The binder covers a largely helical face of YfcL, a protein from Chromatiaceae, where aromatic and aliphatic side chains lie among small residues and acidic groups. The starting design is a 63-residue minibinder that lays two helices across this surface.

Target sequence, possibly a single domain: MITTAAPEHYIDAVADYFDGLIPEASDDQLFAAGYLRGHFDLAVGNLEVIAEPFDKTQLCNWVEKSLQHAITAGELDSHDQLHVKQLWQQVQAIAA

Starting binder: SETERERLIKYLRRLIRFMEEVLALLEEILPGDPEKYAAFKAGFEKIIARAREMLAEAEAEAQ

Structure prediction before any mutation:
């Protein structure tokens, strides 16, 4: 179990990653980037309001639950789900 | 704290701006598929609306 003292570096790296996607993204990737970034940044906001320090693992768990809830609610067809999930795997793998 | 609130405000503004920019790009790229664009927009609008609610709450607490 690895706990970072400052998940802010990870959060900033993810933001940079999303900003860098636009020039190379296909239509499906553009949608997936916006949709996933929305869930990610709202998760950051919710956790920061709770006021306890949090690490990358807790953040990723929140995002995962938020995405699953939205998928269960029927917000994405299977095609868009695939792109969002693939991008989410890449975002989780960002080392920072 | 005030620093955490300021960070949240910056995150939410950056998110909203990013999603609006993505929508504008998708509209230009998908001129022949208005149904697909409308579906993407509907999904983004739910997220943007939630972000705007959180932003308004954070800004109100700063006052």
């Amino acid at each position: 179990m690895i706990t970072t003292a400052a998940p802010e570096h990870y959060i900033d790296a993810v933001a940079d990653y999303f900003d860098g996607l636009i020039p190379e993204a296909s239509d499906d990737q553009l949608f997936a980037a916006g949709y996933l970034r929305g869930h990610f940044d709202l998760a950051v906001g919710n956790l920061e309001v709770i006021a306890e320090p949090f690490d990358k693992t807790q953040l990723c768990n929140w995002v995962e639950k938020s995405l699953q809830h939205a998928i269960t609610a029927g917000e994405l067809d299977s095609h868009d789900q695939l792109h969002v999930k693939q991008l989410w795997q890449q975002v989780q793998a960002i080392a920072a | 704290s005030e620093t955490e609130r300021e960070r949240l405000i910056k995150y939410l503004r950056r998110l909203i701006r990013f999603m609006e920019e993505v929508l504008a790009l998708l509209e230009e790229i998908l001129p022949g598929d208005p149904e697909k664009y409308a579906a993407f927009k509907a999904g983004f609008e739910k997220i943007i609306a939630r972000a705007r609610e959180m932003l308004a709450e954070a800004e109100a607490e700063a006052q």

The binder's first helix runs from target E8 and I11, past G38 and G34, to L30 and D27. Its second helix returns over target F31, Y35 and L42. All structures are predicted, and every binding outcome is computed from them rather than measured. Each candidate carries one substitution and is compared with the reference, the best design so far.

## Candidate 1: F to W at position 40

Binder F40, in the second helix, rests against target F31. With tryptophan here, the binder is predicted to bind much more tightly, and this candidate becomes the reference. W40 keeps F31, reaches target D27, D28 and D80, and hydrogen-bonds to D80. The indole probably suits this site because it pairs a broad ring with an NH donor for a nearby carboxylate.

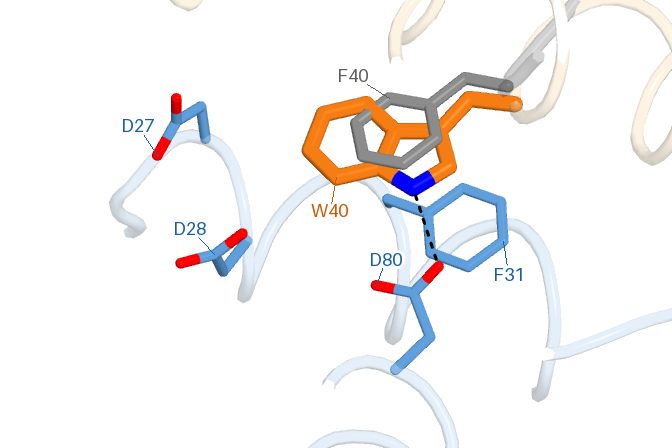
F to W at position 40, with the old side chain in gray, the new one in orange, and target D27, D28, F31 and D80 in blue. Only one of the repeated predictions is pictured each time, with dashes for its possible hydrogen bonds; the text counts only contacts that most of the models share.

## Candidate 2: L to E at position 15

Binder L15, in the first helix, lies against target R37, G38 and D41. The modelled interaction is essentially unaffected by glutamate, and the reference stands. E15 still touches G38 and D41, despite sharing the latter's charge, while binder R14 trades its salt bridges to target D16 and D19 for one to D12. The site apparently does not require a hydrophobic residue.

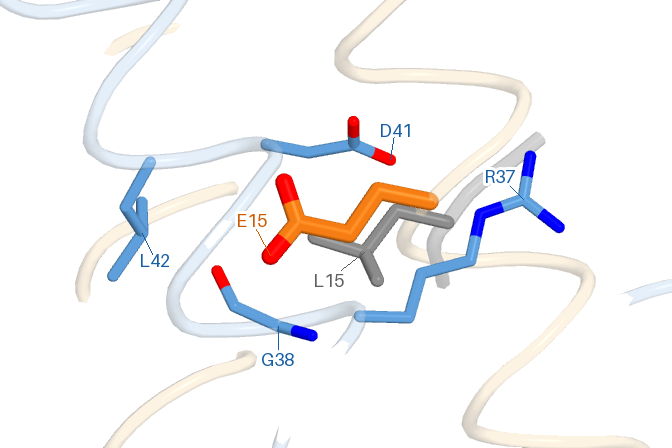
L to E at position 15, with target R37, G38, D41 and L42.

## Candidate 3: L to D at position 26

Binder L26, late in the first helix, contacts target D27, L30 and F31. Aspartate sharply reduces predicted affinity and is rejected. The complex cannot be modelled reliably, so its contacts are unknown. A carboxylate is plausibly a poor match for a hydrophobic patch bordered by acidic D27.

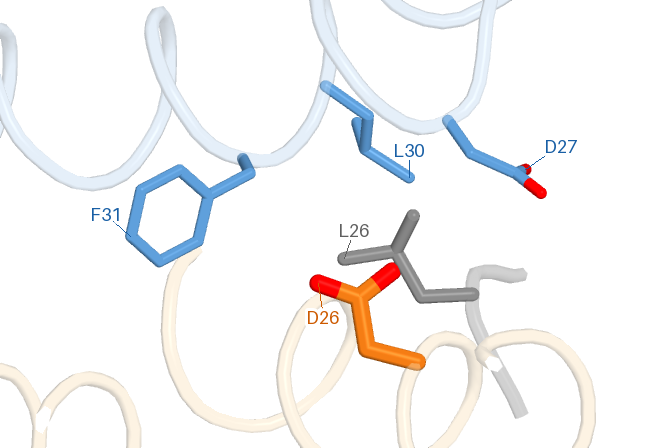
L to D at position 26, with target D27, L30 and F31.

## Candidate 4: L to F at position 15

Binder L15 again starts against target R37, G38 and D41. Phenylalanine brings a large loss of predicted affinity, so leucine stays. No dependable binding arrangement emerges, leaving no contacts to explain the loss in this background.

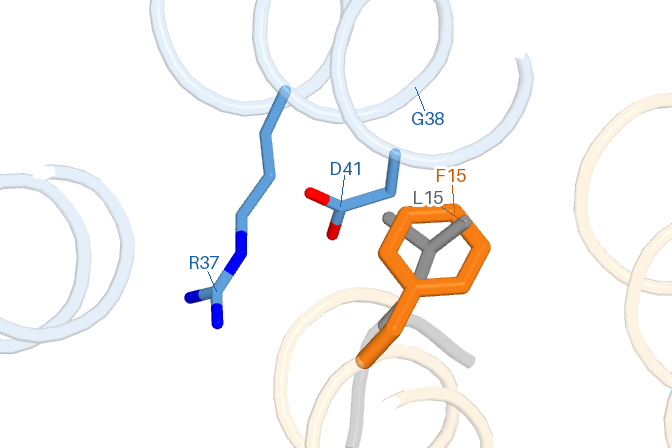
L to F at position 15, with target R37, G38 and D41.

## Candidate 5: I to M at position 29

Binder I29, at the end of the first helix, only grazes target D27 and L30. After this substitution the binder is expected to bind more tightly, and the candidate becomes the reference. M29 settles against both residues and target S26. An unbranched, flexible side chain may fit this edge more easily than β-branched isoleucine.

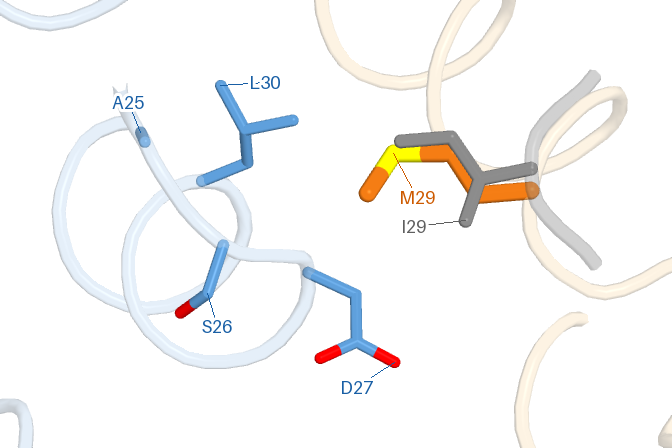
I to M at position 29, with target A25, S26, D27 and L30.

## Candidate 6: M to W at position 29

Binder M29 spans target S26, D27 and L30. Given tryptophan, the binder is predicted to bind worse, so methionine is retained. W29 touches only D27, and new salt bridges from binder K36 to target D77 and D80 do not offset the loss. The rigid ring may be too bulky for this edge.

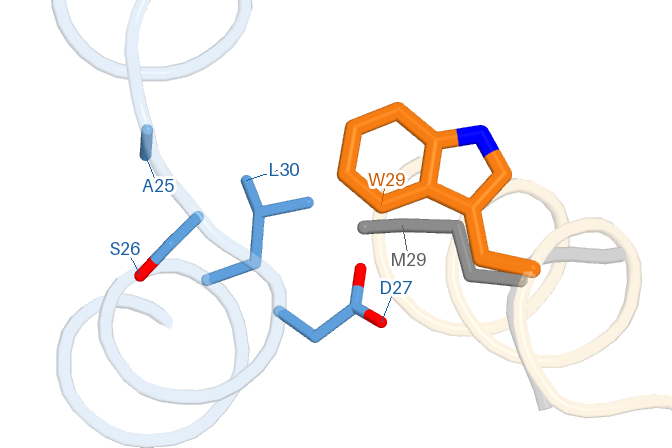
M to W at position 29, with target A25, S26, D27 and L30.

## Candidate 7: I to Q at position 47

Binder I47, midway along the second helix, sits on target Y35 and G38. With glutamine, modelled binding is much looser, and the candidate is dropped. Q47 keeps G38 but leaves Y35 for target L42. A polar amide is probably a poor replacement for hydrocarbon against the tyrosine ring.

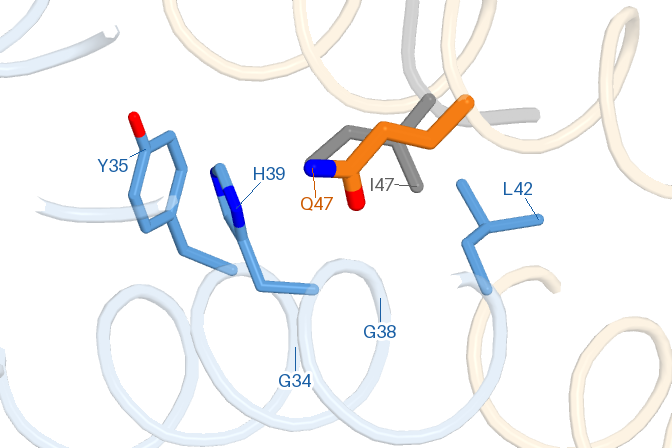
I to Q at position 47, with target G34, Y35, G38, H39 and L42.

## Candidate 8: G to I at position 43

Binder G43, in the second helix, makes no consistent contact with the target. The predicted interaction benefits from isoleucine, and this candidate becomes the reference. I43 meets target F31, Y35 and E75, apparently filling space that glycine leaves empty beside the aromatic rings. Replacing glycine may also steady the helix.

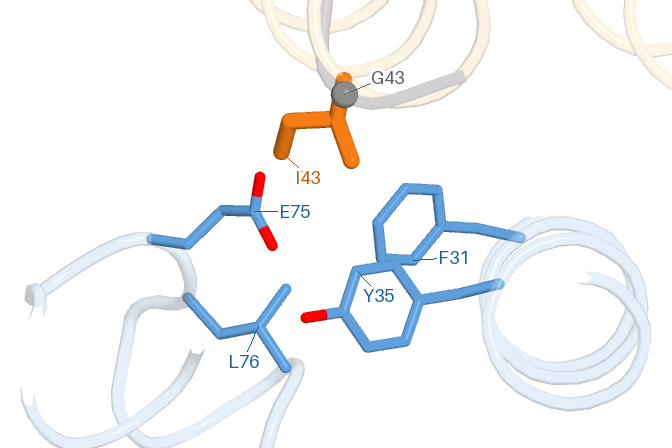
G to I at position 43, with target F31, Y35, E75 and L76.

## Candidate 9: F to Q at position 18

Binder F18, central in the first helix, nestles among target F18, I22, A33, G34 and R37. Glutamine greatly lowers computed affinity and is not kept. Q18 hydrogen-bonds to R37 but gives up the ring's packing. That polar link evidently cannot replace the nonpolar surface buried here.

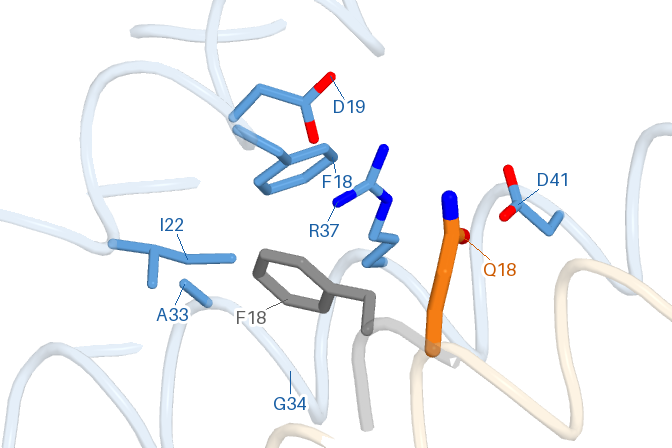
F to Q at binder position 18, with target F18, D19, I22, A33, G34, R37 and D41.

## Candidate 10: W to L at position 40

Binder W40 contacts target D27, F31 and D80, hydrogen-bonding to the last. Leucine gives a loss of predicted affinity, so tryptophan remains. L40 touches only F31, much as the original phenylalanine does. Both comparisons suggest that tryptophan's reach and donor group add something beyond hydrophobicity.

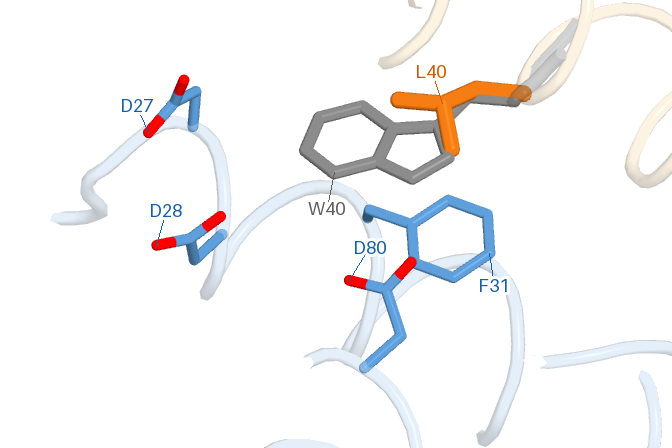
W to L at position 40, with target D27, D28, F31 and D80.

## Candidate 11: I to F at position 43

Binder I43 lies against target F31, Y35 and E75. After the change to phenylalanine, binding is expected to be far looser, and the reference holds. F43 retains only Y35. Binder L15, F18 and W40 also lose contact with target G38, G34 and D80, respectively, suggesting that the larger ring displaces the binder.

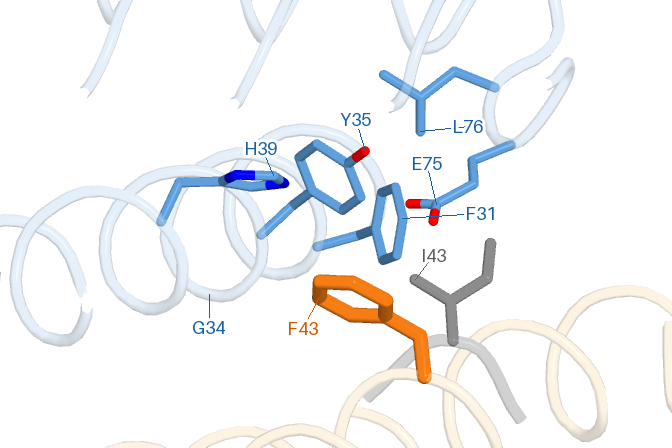
I to F at position 43, with target F31, G34, Y35, H39, E75 and L76.

## Candidate 12: R to Q at position 14

Binder R14, in the first helix, forms salt bridges with target D16 and D19 but lies near the positive R37. Given glutamine, the binder is predicted to bind about the same, and arginine stays. Q14 merely brushes R37. The salt bridges may contribute little, or their loss may be balanced by relief of the repulsion.

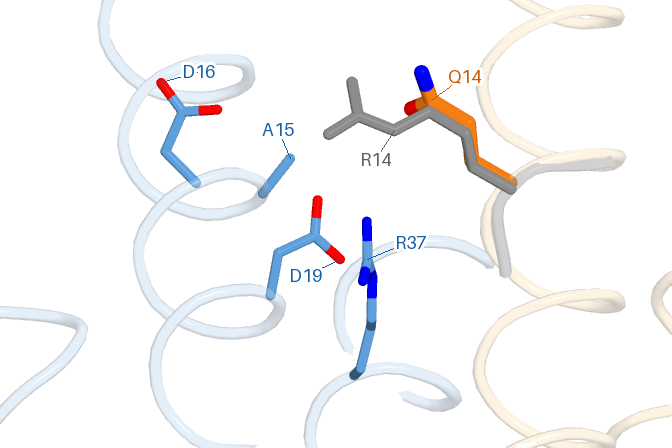
R to Q at position 14, with target A15, D16, D19 and R37.

## Candidate 13: I to W at position 43

Binder I43 occupies the space beside target F31, Y35 and E75. With tryptophan, predicted binding is much looser, so isoleucine is kept. W43 touches Y35, H39 and E75 and hydrogen-bonds to E75, but leaves F31. Binder L15 and F18 again lose the target glycines, and F44 loses Y35. As with phenylalanine, the ring seems too large for close seating.

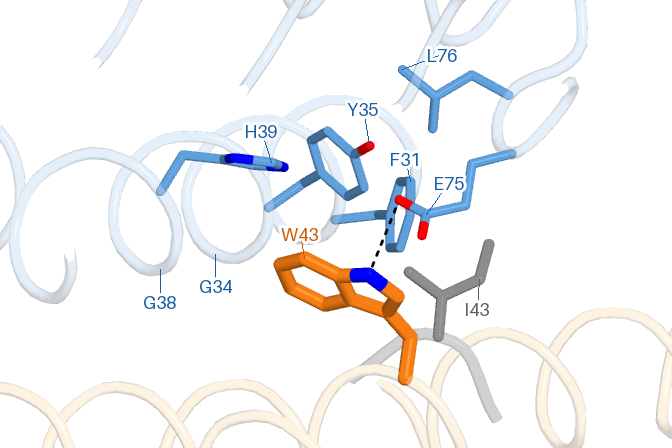
I to W at position 43, with target F31, G34, Y35, G38, H39, E75 and L76.

## Candidate 14: L to F at position 15

This substitution returns in a binder that now carries M29 and I43, with L15 still against target R37, G38 and D41. The computed interaction is about unchanged, and the reference stands. F15 keeps the same partners. The contacts do not explain the contrast with candidate 4, which may reflect the altered background or variability in the prediction.

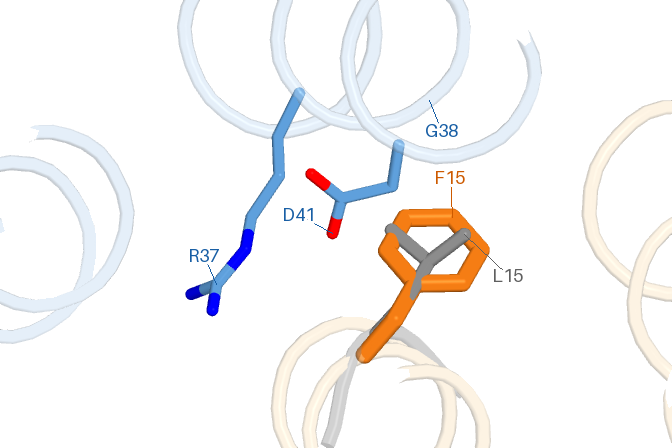
L to F at position 15 in the later reference, with target R37, G38 and D41.

## Candidate 15: E to Q at position 4

Binder E4, near the start of the first helix, lies close to the similarly charged target E48. Glutamine is roughly neutral for predicted affinity and is not adopted. Q4 lightly touches target A5, E48 and A51, while binder R14 loses its salt bridges. Repulsion at this peripheral site is probably weak.

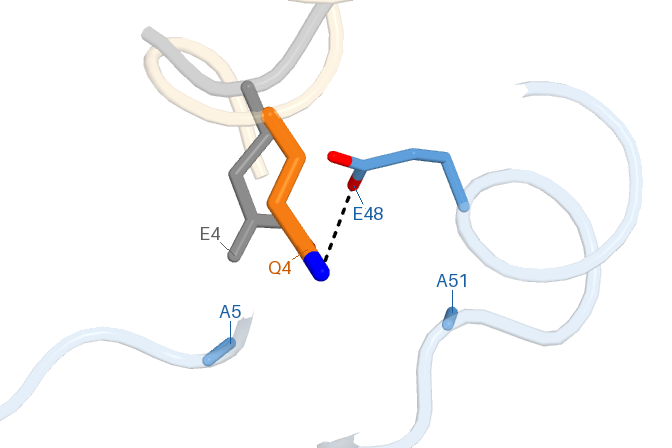
E to Q at position 4, with target A5, E48 and A51.

## Candidate 16: M to L at position 29

Binder M29 rests on target S26, D27 and L30. Leucine leaves predicted affinity near parity, and methionine stays. L29 touches only D27, as tryptophan does, so lost contacts alone cannot explain tryptophan's penalty. A moderately sized side chain without β-branching may be what matters.

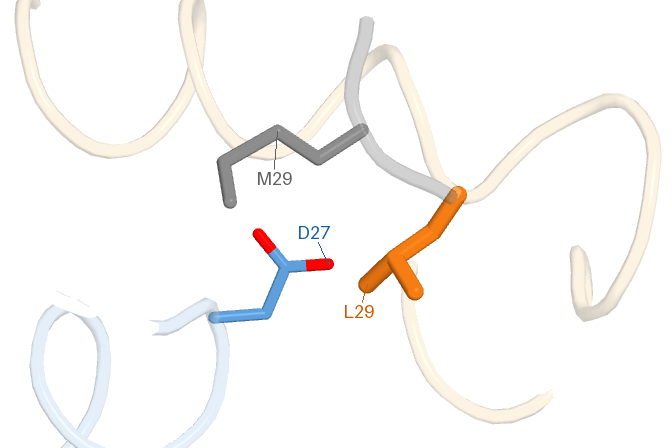
M to L at position 29, with target D27 and the old binder superimposed on the new pose.

## Candidate 17: M to I at position 54

Binder M54, late in the second helix, contacts target L42 and G45. After the change to isoleucine, the binder is expected to bind much as before, and the reference is unchanged. I54 only skims target L42, N46 and V49, suggesting that close packing matters little here.

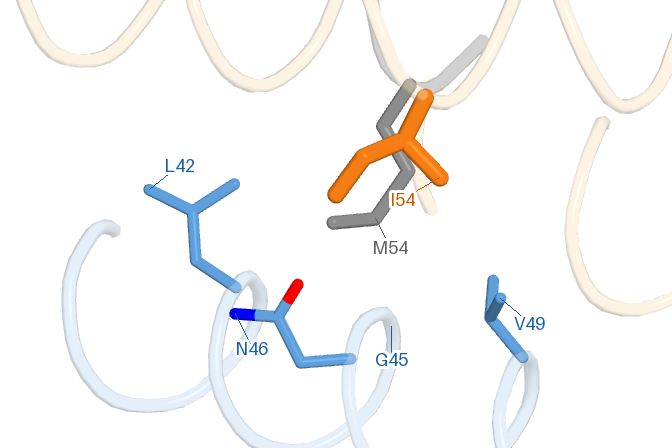
M to I at position 54, with target L42, G45, N46 and V49.

## Candidate 18: Y to H at position 11

Binder Y11, in the first helix, leans on target I11 and hydrogen-bonds to D12. Given histidine, the binder is predicted to bind no differently, and tyrosine is retained. H11 keeps I11 without the hydrogen bond, which therefore appears dispensable.

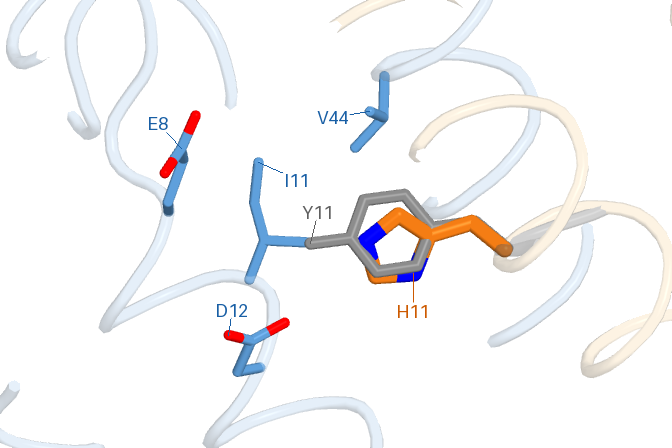
Y to H at position 11, with target E8, I11, D12 and V44.

## The final design

The best design is candidate 8, which combines F to W at position 40, I to M at position 29 and G to I at position 43. Its interface is modelled with confidence, and it is predicted to bind far better than the starting design.

Final binder: SETERERLIKYLRRLIRFMEEVLALLEEMLPGDPEKYAAWKAIFEKIIARAREMLAEAEAEAQ

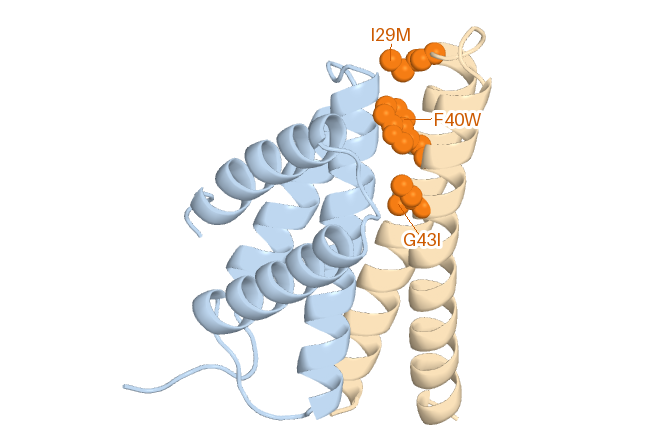
The final complex, with the target in pale blue, the binder in pale orange, and side chains that differ from the start as orange spheres.

## What the target favors

The predictions favor well-fitted nonpolar side chains along the target helix bearing L30, F31, G34, Y35 and G38. On the binder's first helix, they favor phenylalanine at position 18, leucine at 26, and methionine or leucine at 29. On the second, they favor tryptophan at 40, within hydrogen-bonding reach of target D80, and isoleucine at 43 and 47 against target Y35.

They disfavor glutamine at binder positions 18 and 47, aspartate at 26, tryptophan at 29, smaller residues at 40, and large aromatic rings at 43, even when a new hydrogen bond forms. Positions 4, 11, 14 and 54 tolerate the substitutions tried, while position 15 accepts glutamate but takes phenylalanine in only one of two backgrounds. Overall, predicted affinity depends more on fit around the target's hydrophobic patch than on charge pairing at its margins.